# A minibinder against dTDP-4-dehydrorhamnose 3,5-epimerase

We begin with a 78-residue minibinder, modelled with two helices and several loops resting against strands and loops of its target, dTDP-4-dehydrorhamnose 3,5-epimerase.

The target sequence: MIKGVTVKQLKPICDERGRVMEIMRSDWTEFKTFGQVYMTTVYPQAVKAWHYHKKQTDSIVCLKGMLKLVVYDSRPGSATKGEVNEFFIGEHNPAIVQVPPMIYHGFKCVSNAEAVVVNVPTHVYNYSMPDEYRLPFNTKKIPYNWDRKNR

The starting design: GFDFDFNFELMPGLSDAEKLLLAIFMIADDEGEYGSLDFIDFENKTFKESKFSDEVLELAREFAEKYDLSDLYDSMAQ

Predicted structure:
Amino acid sequence: MIKGVTVKQLKPICDERGRVMEIMRSDWTEFKTFGQVYMTTVYPQAVKAWHYHKKQTDSIVCLKGMLKLVVYDSRPGSATKGEVNEFFIGEHNPAIVQVPPMIYHGFKCVSNAEAVVVNVPTHVYNYSMPDEYRLPFNTKKIPYNWDRKNR
Amino acid sequence: GFDFDFNFELMPGLSDAEKLLLAIFMIADDEGEYGSLDFIDFENKTFKESKFSDEVLELAREFAEKYDLSDLYDSMAQ
């Protein structure tokens, strides 16, 4: 696994009315600092990639549908440089994935339902100087292909 | 290809049945067979075998054999 990337399985607690699932607690070892909480959605088969942050750690969960979250380590001098990890997370595998700074990441909705993705980053979004850097989803700089039918 | 062993081993809180159903879904996605969740029942631990291609089923069976879960796989196939 890429150095600094973590996966925590989440535990829905169910009763006759529904379920409760904790996403992040300040007393978890995964908690660093609180920046903000935001939601994004992804339509079936759509891809939102690639981005990285210089300062921010992301903590990503999929609450509805299923998400393929992909991370890539391009960090100079990293022991896991060049490694790609793929995570299937969502309703049938509830987990929160932490992505440290300088790790490229993106995700694809792999369910027929729109994926509901929540992020709990360590920093607020700075609208005047965003801590967000991008490459196209089909860049040749990252050894990953989002389309699996391409044979 | 996709690292199914990596994902199978990372999720210790899932039962072997849930892991196998997730693996079938991941294999189907990797083969480009979208919408496969309609044919998987995670609550009842079953899947509709006839709705998957021979390629997906062969890979899924090979995966189940690797983890010594062939009997469980057969019990879930509908």

Every structure and binding effect we discuss is computed, not measured.

On the binder's first helix, Phe6 lies against target Met1, Asn85 and Phe87. On the second, Phe25 and Met26 cover a hydrophobic patch formed by target Met66, Phe88 and Val110, while Asp29, Asp30 and Glu31 pair with target Lys68, Arg148 and Arg151. The binder loop that follows reaches target Gln45, His92, Ser111 and Asn112.

Each variant is made from the best design so far and compared with it.

## Around the first helix and target Lys149

Take alanine in place of the binder's Gly32, a loop residue that only grazes target Lys149. The calculation strongly disfavors it, and the binder no longer has a reliable placement. Glycine can adopt backbone angles that are costly for other residues, and the loop may need that freedom.

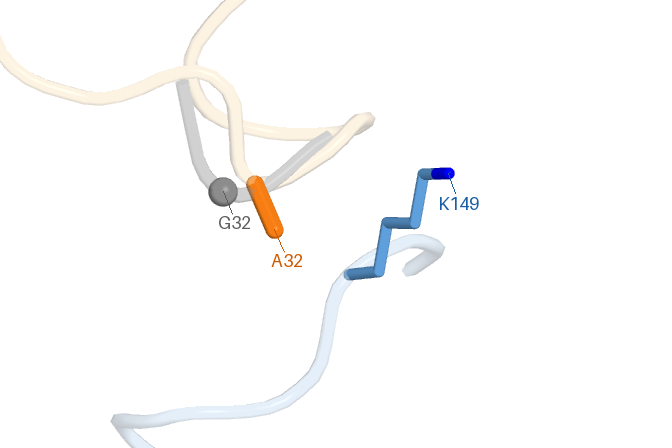
Alanine (orange) in place of binder Gly32 (gray), with target Lys149 in blue. In every panel, a dashed line is a polar contact in that particular model; the text follows the consensus of the predictions, so the two can differ.

Now consider tyrosine in place of Asn7 together with methionine in place of Leu10. Asn7 hydrogen-bonds to the backbone of target Glu86, and Leu10 just reaches target Phe87. The pair is predicted to be helpful, and this becomes the best design so far. Tyr7 hydrogen-bonds to target Glu86 and lies against both it and Phe88, while Met10 settles onto target Phe87. Fuller coverage of this strand probably outweighs the contacts lost by binder Met11 and Gly13, though we cannot divide the credit between the mutations.

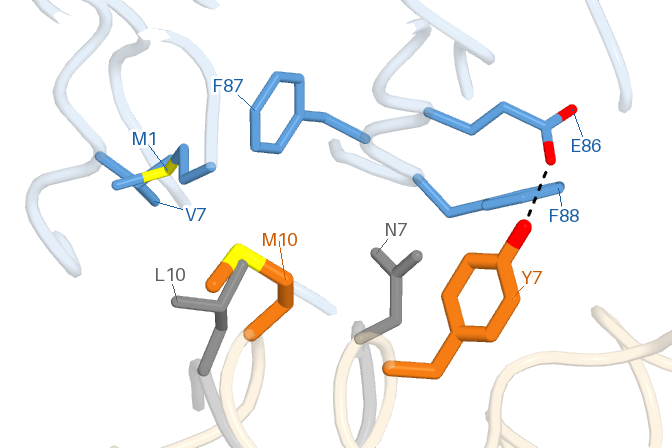
Tyrosine in place of Asn7 and methionine in place of Leu10, with target Met1, Val7, Glu86, Phe87 and Phe88.

What about alanine in place of Pro12, a loop residue that brushes target Gln9? This is strongly favored by the calculation, and we carry it forward. Ala12 makes no lasting target contact, but binder Met10 gains backbone hydrogen bonds to target Gln9 and Asn93, while binder Asp30 loses a salt bridge to target Arg151. Removing the proline ring may let the neighboring backbone turn toward its partners. A residue can thus matter without itself holding on to the target.

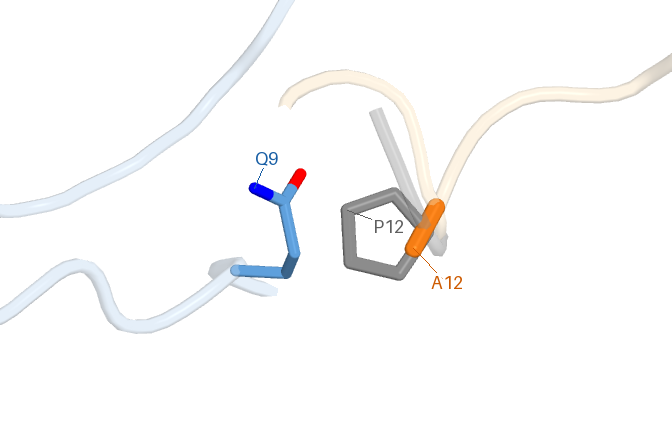
Alanine in place of Pro12, with target Gln9.

Next comes leucine in place of Phe6, whose ring rests on target Met1, Asn85 and Phe87. The mutation is predicted to be very harmful, leaving the binder's position uncertain. Leucine is also hydrophobic, so the site probably depends on the size and flat face of the ring.

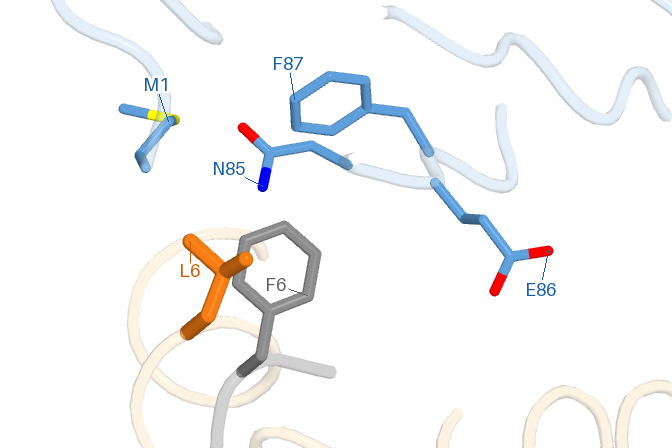
Leucine in place of Phe6, with target Met1, Asn85, Glu86 and Phe87.

## Target His92, Asn93 and the neighboring hydrophobic patch

Here we put glutamate in place of Leu22 and methionine in place of Phe42. The original residues lean on target Asn93 and His92, respectively. This variant is heavily disfavored by the calculation, and no dependable complex emerges. Partly burying a charge could be costly, as could giving up a ring beside the histidine, but the two effects are not separated.

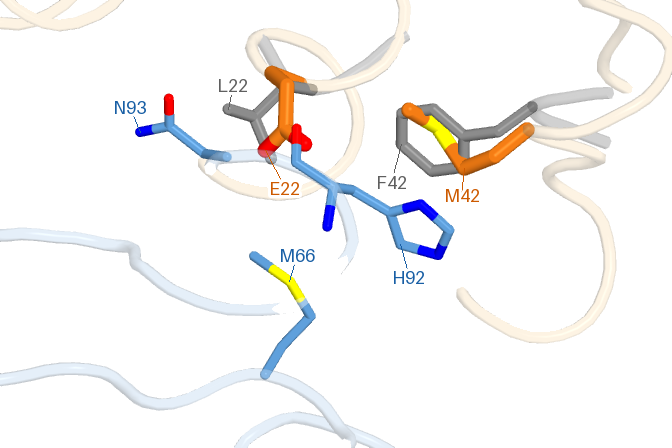
Glutamate in place of Leu22 and methionine in place of Phe42, overlaid on the earlier design's pose beside target Met66, His92 and Asn93.

Another variant has tyrosine in place of Phe25 and lysine in place of Met26. Both old side chains touch target Phe88, and Phe25 also meets target Val110. Together the mutations are predicted to be very harmful. Yet Tyr25 hydrogen-bonds to the backbone of target Val110, and Lys26 forms a salt bridge with target Glu86. Those bonds may not repay the cost of stripping water from polar groups at a hydrophobic patch. Binder Met10 and Tyr34 also lose hydrogen bonds.

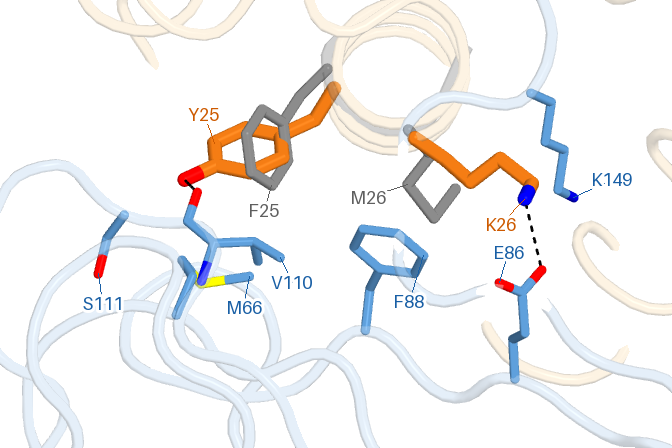
Tyrosine in place of Phe25 and lysine in place of Met26, with target Met66, Glu86, Phe88 and Val110.

Suppose we have tyrosine in place of Leu14, which sits against target Asn93. The calculation disfavors this by a wide margin and cannot place the binder with confidence. The larger, stiffer side chain may not fit between the binder's loop and the target's.

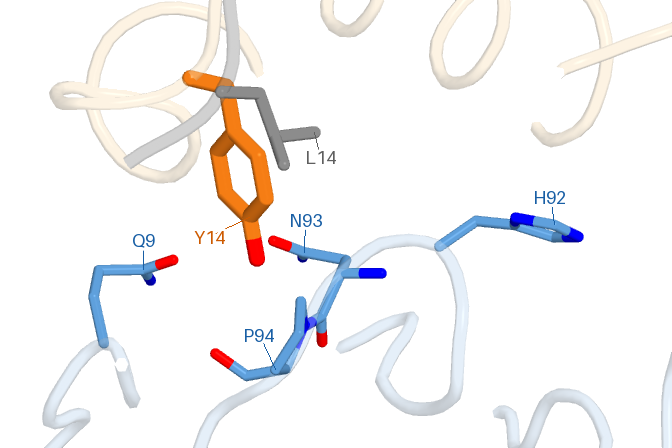
Tyrosine in place of Leu14, overlaid on the earlier design's pose beside target Gln9, His92, Asn93 and Pro94.

We now combine leucine in place of Met10 with tyrosine in place of Phe25. The Met10 side chain touches target Val7 and Phe87, while Phe25 covers target Phe88 and Val110. The combination is predicted to be very harmful, and its bound arrangement is unresolved. Leucine may lack methionine's reach, and tyrosine again brings a hydroxyl to the hydrophobic patch, but neither is tested alone.

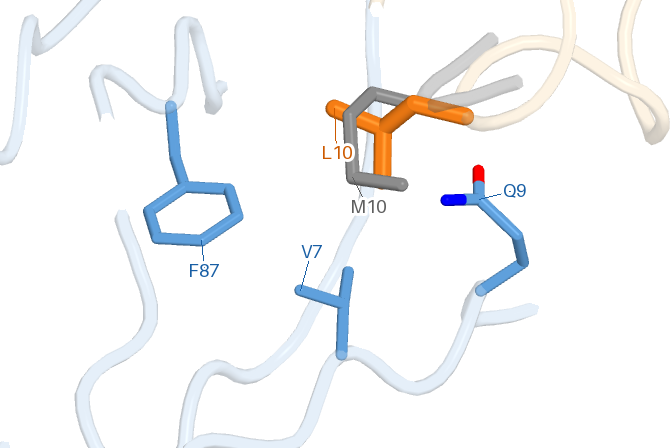
Leucine in place of Met10, overlaid on the earlier design's pose beside target Val7, Gln9 and Phe87.

Then there is tryptophan in place of Met26 with histidine in place of Leu37. Met26 lies on target Phe88, and Leu37 on target Met66 and Ser111. Strongly disfavored by the calculation, this variant has no trustworthy position on the target. The bulk of tryptophan, the polarity of histidine or both could be responsible.

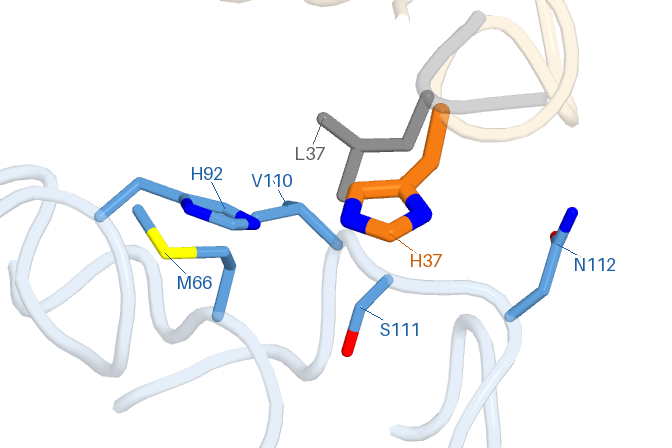
Histidine in place of Leu37, with target Met66, His92, Val110, Ser111 and Asn112.

## The binder's loops

Consider histidine in place of Tyr34. The tyrosine rests against target Gln45 and Lys149 and hydrogen-bonds to target Asp147 and the backbone of Arg148. This mutation is predicted to be very harmful, with no convincing bound structure. Histidine can also form hydrogen bonds, but it is probably too short to reach the same partners.

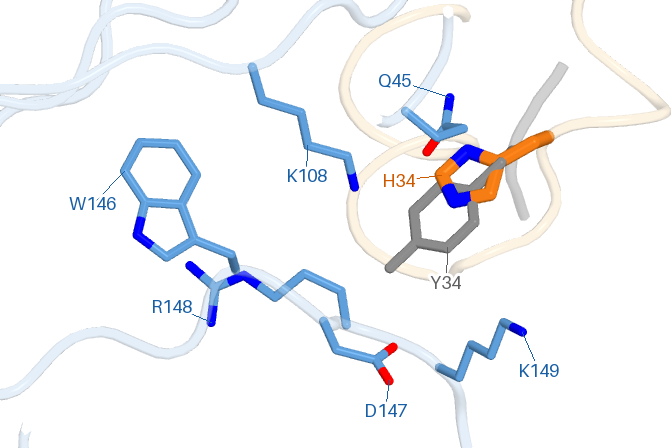
Histidine in place of Tyr34, overlaid on the earlier design's pose beside target Gln45, Asp147, Arg148 and Lys149.

The next variant carries threonine in place of Leu14 and histidine in place of Gly35. Leu14 touches target Asn93, and Gly35 makes a backbone hydrogen bond to target Asn112. The calculation disfavors the pair. Thr14 still touches that Asn93, His35 hydrogen-bonds to the same Asn112, and other contacts appear elsewhere, so the contacts do not explain the result.

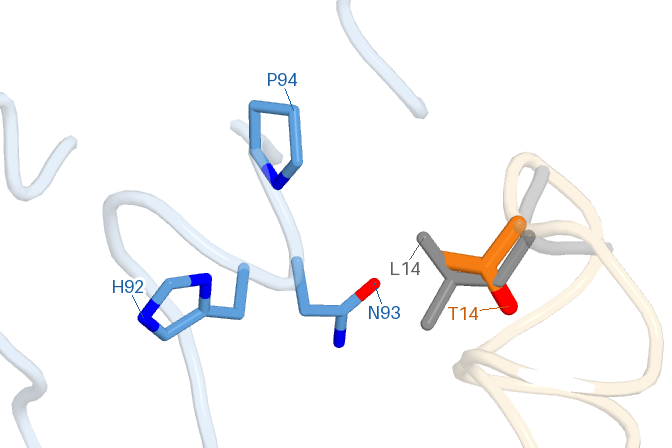
Threonine in place of Leu14, with target His92, Asn93 and Pro94.

## Around target Glu86 and Phe88

Back on the helices, we put alanine in place of Tyr7 and methionine in place of Phe25. Tyr7 engages target Glu86 and Phe88, and Phe25 meets target Phe88 and Val110. These mutations are strongly disfavored by the calculation. Ala7 keeps no stable hold on the target, and Met25 lies against target Met66 instead. Taking both rings away from target Phe88 is a plausible cause.

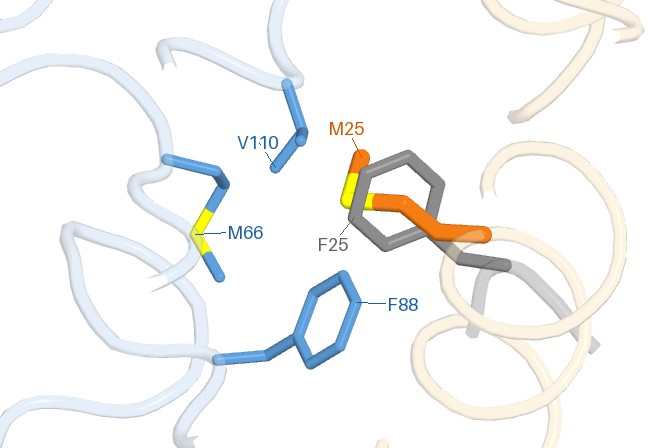
Methionine in place of Phe25, with target Met66, Phe88 and Val110.

Changing that first position alone, we try aspartate in place of Tyr7, which hydrogen-bonds to target Glu86 and leans on it and Phe88. The prediction is that this is very harmful. Asp7 hardly reaches target Glu86, and binder Met10 loses its backbone hydrogen bond to target Asn93. Lost ring packing and a negative charge near the glutamate probably both contribute.

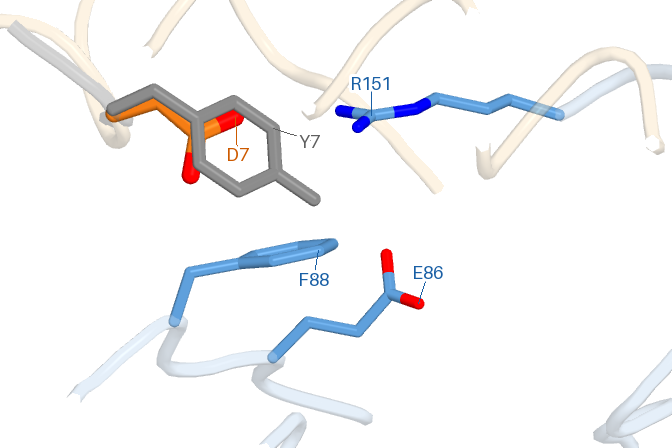
Aspartate in place of Tyr7, with target Glu86, Phe88 and Arg151.

## The second helix and the loop beyond it

What happens with serine in place of Phe42, the ring beside target His92? The calculation strongly disfavors it and gives no firm placement. A small polar side chain presumably cannot replace the ring's packing against the histidine, or any support it gives the binder's own loop.

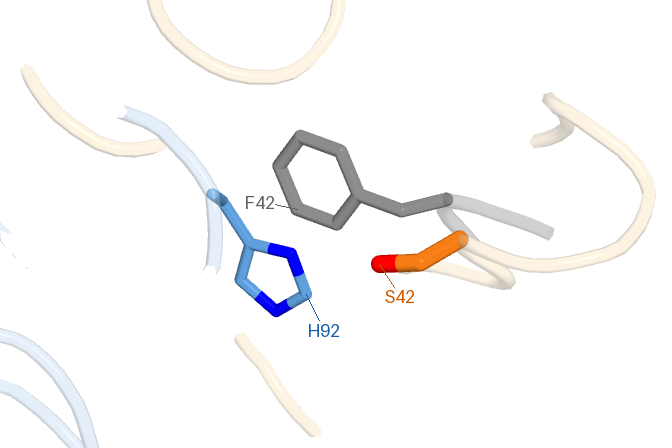
Serine in place of Phe42, overlaid on the earlier design's pose beside target His92.

Now take methionine in place of Leu22 with asparagine in place of Glu31. Leu22 rests on target Asn93, and Glu31 by now only skims target Asn150. This variant is favored by the calculation and becomes the best design so far. Met22 spans target Met66, His92 and Asn93, while Asn31 has no persistent partner. Binder Phe25 gains contact with target Met66, and binder Tyr34 loses its hydrogen bond to target Asp147. The longer, flexible methionine may fill the space better, although removing the charge at position 31 could also matter.

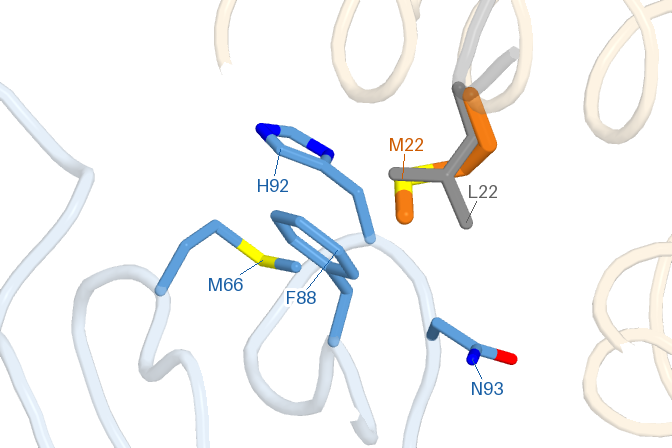
Methionine in place of Leu22, with target Met66, Phe88, His92 and Asn93.

On that design, we put threonine in place of Asp38, which hydrogen-bonds to target Asn112. The mutation is predicted to be very harmful, and the binder's location becomes unclear. Threonine branches close to the backbone and may preserve neither the hydrogen bond nor the shape of the loop.

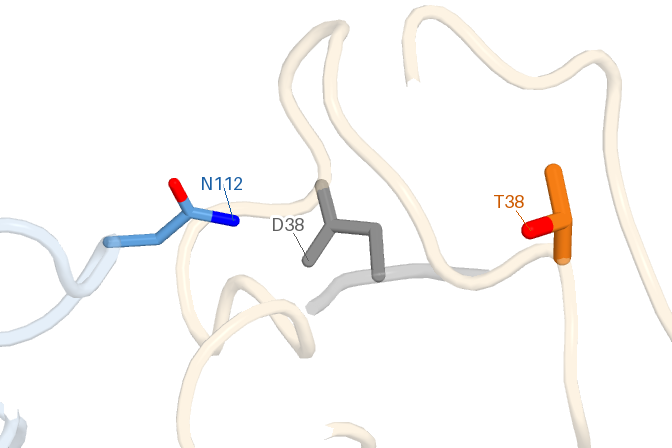
Threonine in place of Asp38, overlaid on the earlier design's pose beside target Asn112.

Next we have leucine in place of Phe4 and leucine in place of Phe25. Phe4 has no consistent target contact, whereas Phe25 now lies on target Met66 and Val110. The pair is heavily disfavored by the calculation, with no reliable complex to inspect. Leu25 may underfill the patch, or Leu4 may disturb the binder's own fold.

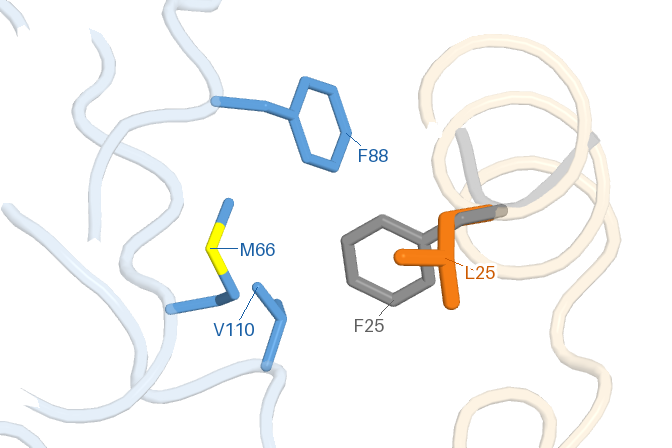
Leucine in place of Phe25, overlaid on the earlier design's pose beside target Met66, Phe88 and Val110.

How about phenylalanine in place of Met26, which touches target Phe88? This is predicted to be harmful. Phe26 meets the same residue and gains no new partner, so the contacts alone give no reason. Perhaps a flexible chain fits against the target's ring more easily than another ring does.

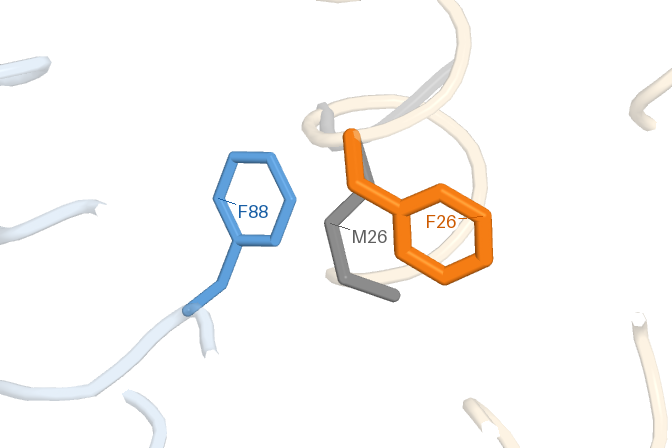
Phenylalanine in place of Met26, with target Phe88.

Consider also serine in place of Asp30 with phenylalanine in place of Tyr34. Asp30 forms salt bridges with target Arg148 and Arg151, though it sits near the like charge of target Glu86. Tyr34 touches target Gln45 and hydrogen-bonds to the backbone of target Arg148. The calculation strongly disfavors this variant and leaves its placement in doubt. Losing the carboxylate, the hydroxyl or both probably loosens the modelled hold on this target loop.

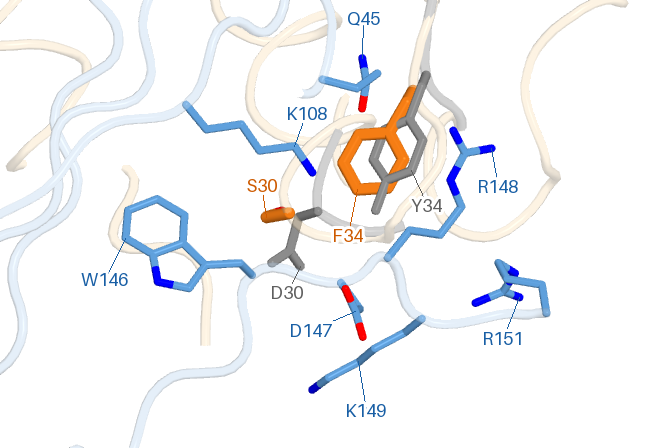
Serine in place of Asp30 and phenylalanine in place of Tyr34, with target Gln45, Asp147, Arg148 and Arg151.

## The interface as a whole

The best design overall has tyrosine in place of Asn7, methionine in place of Leu10, alanine in place of Pro12, methionine in place of Leu22 and asparagine in place of Glu31. The calculation strongly favors it over the starting design and predicts its interface with confidence.

Its sequence: GFDFDFYFEMMAGLSDAEKLLMAIFMIADDNGEYGSLDFIDFENKTFKESKFSDEVLELAREFAEKYDLSDLYDSMAQ

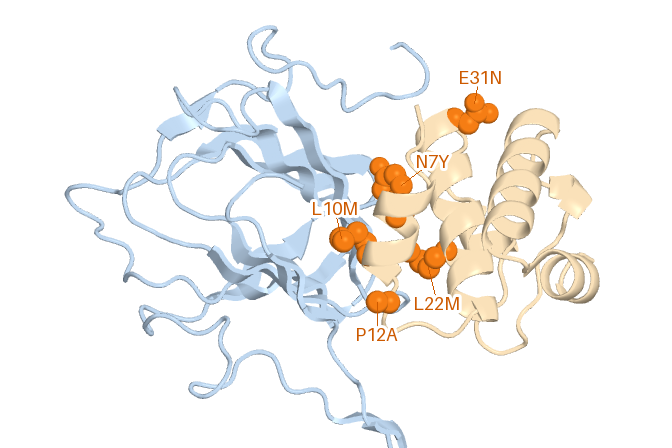
The whole final complex, with the target in pale blue, the binder in pale orange and the side chains that differ from the start as orange spheres.

So what does this target want? Along its strand from Asn85 to Phe88, the predictions favor broad packing from binder Phe6, Tyr7 and Met10, with alanine rather than proline nearby at position 12. Across target Met66, Phe88, His92, Asn93 and Val110, they favor hydrophobic side chains: flexible methionines at binder positions 22 and 26, phenylalanines at 25 and 42, and leucines at 14 and 37. The evidence for positions 10, 22, 25 and 37 comes only from paired mutations.

Around that core, the favored design keeps specific polar partners. Binder Asp29 and Asp30 face target Lys68, Arg148 and Arg151, binder Tyr34 reaches the backbone of target Arg148, and binder Asp38 hydrogen-bonds to target Asn112.

The predictions argue against shrinking the binder's aromatic side chains at 6, 7, 34 and 42, putting rings at 14 or 26, or replacing Gly32 or Asp38. They also favor keeping polar and charged groups off binder positions 22, 25 and 26, even where such groups offer a new hydrogen bond or salt bridge.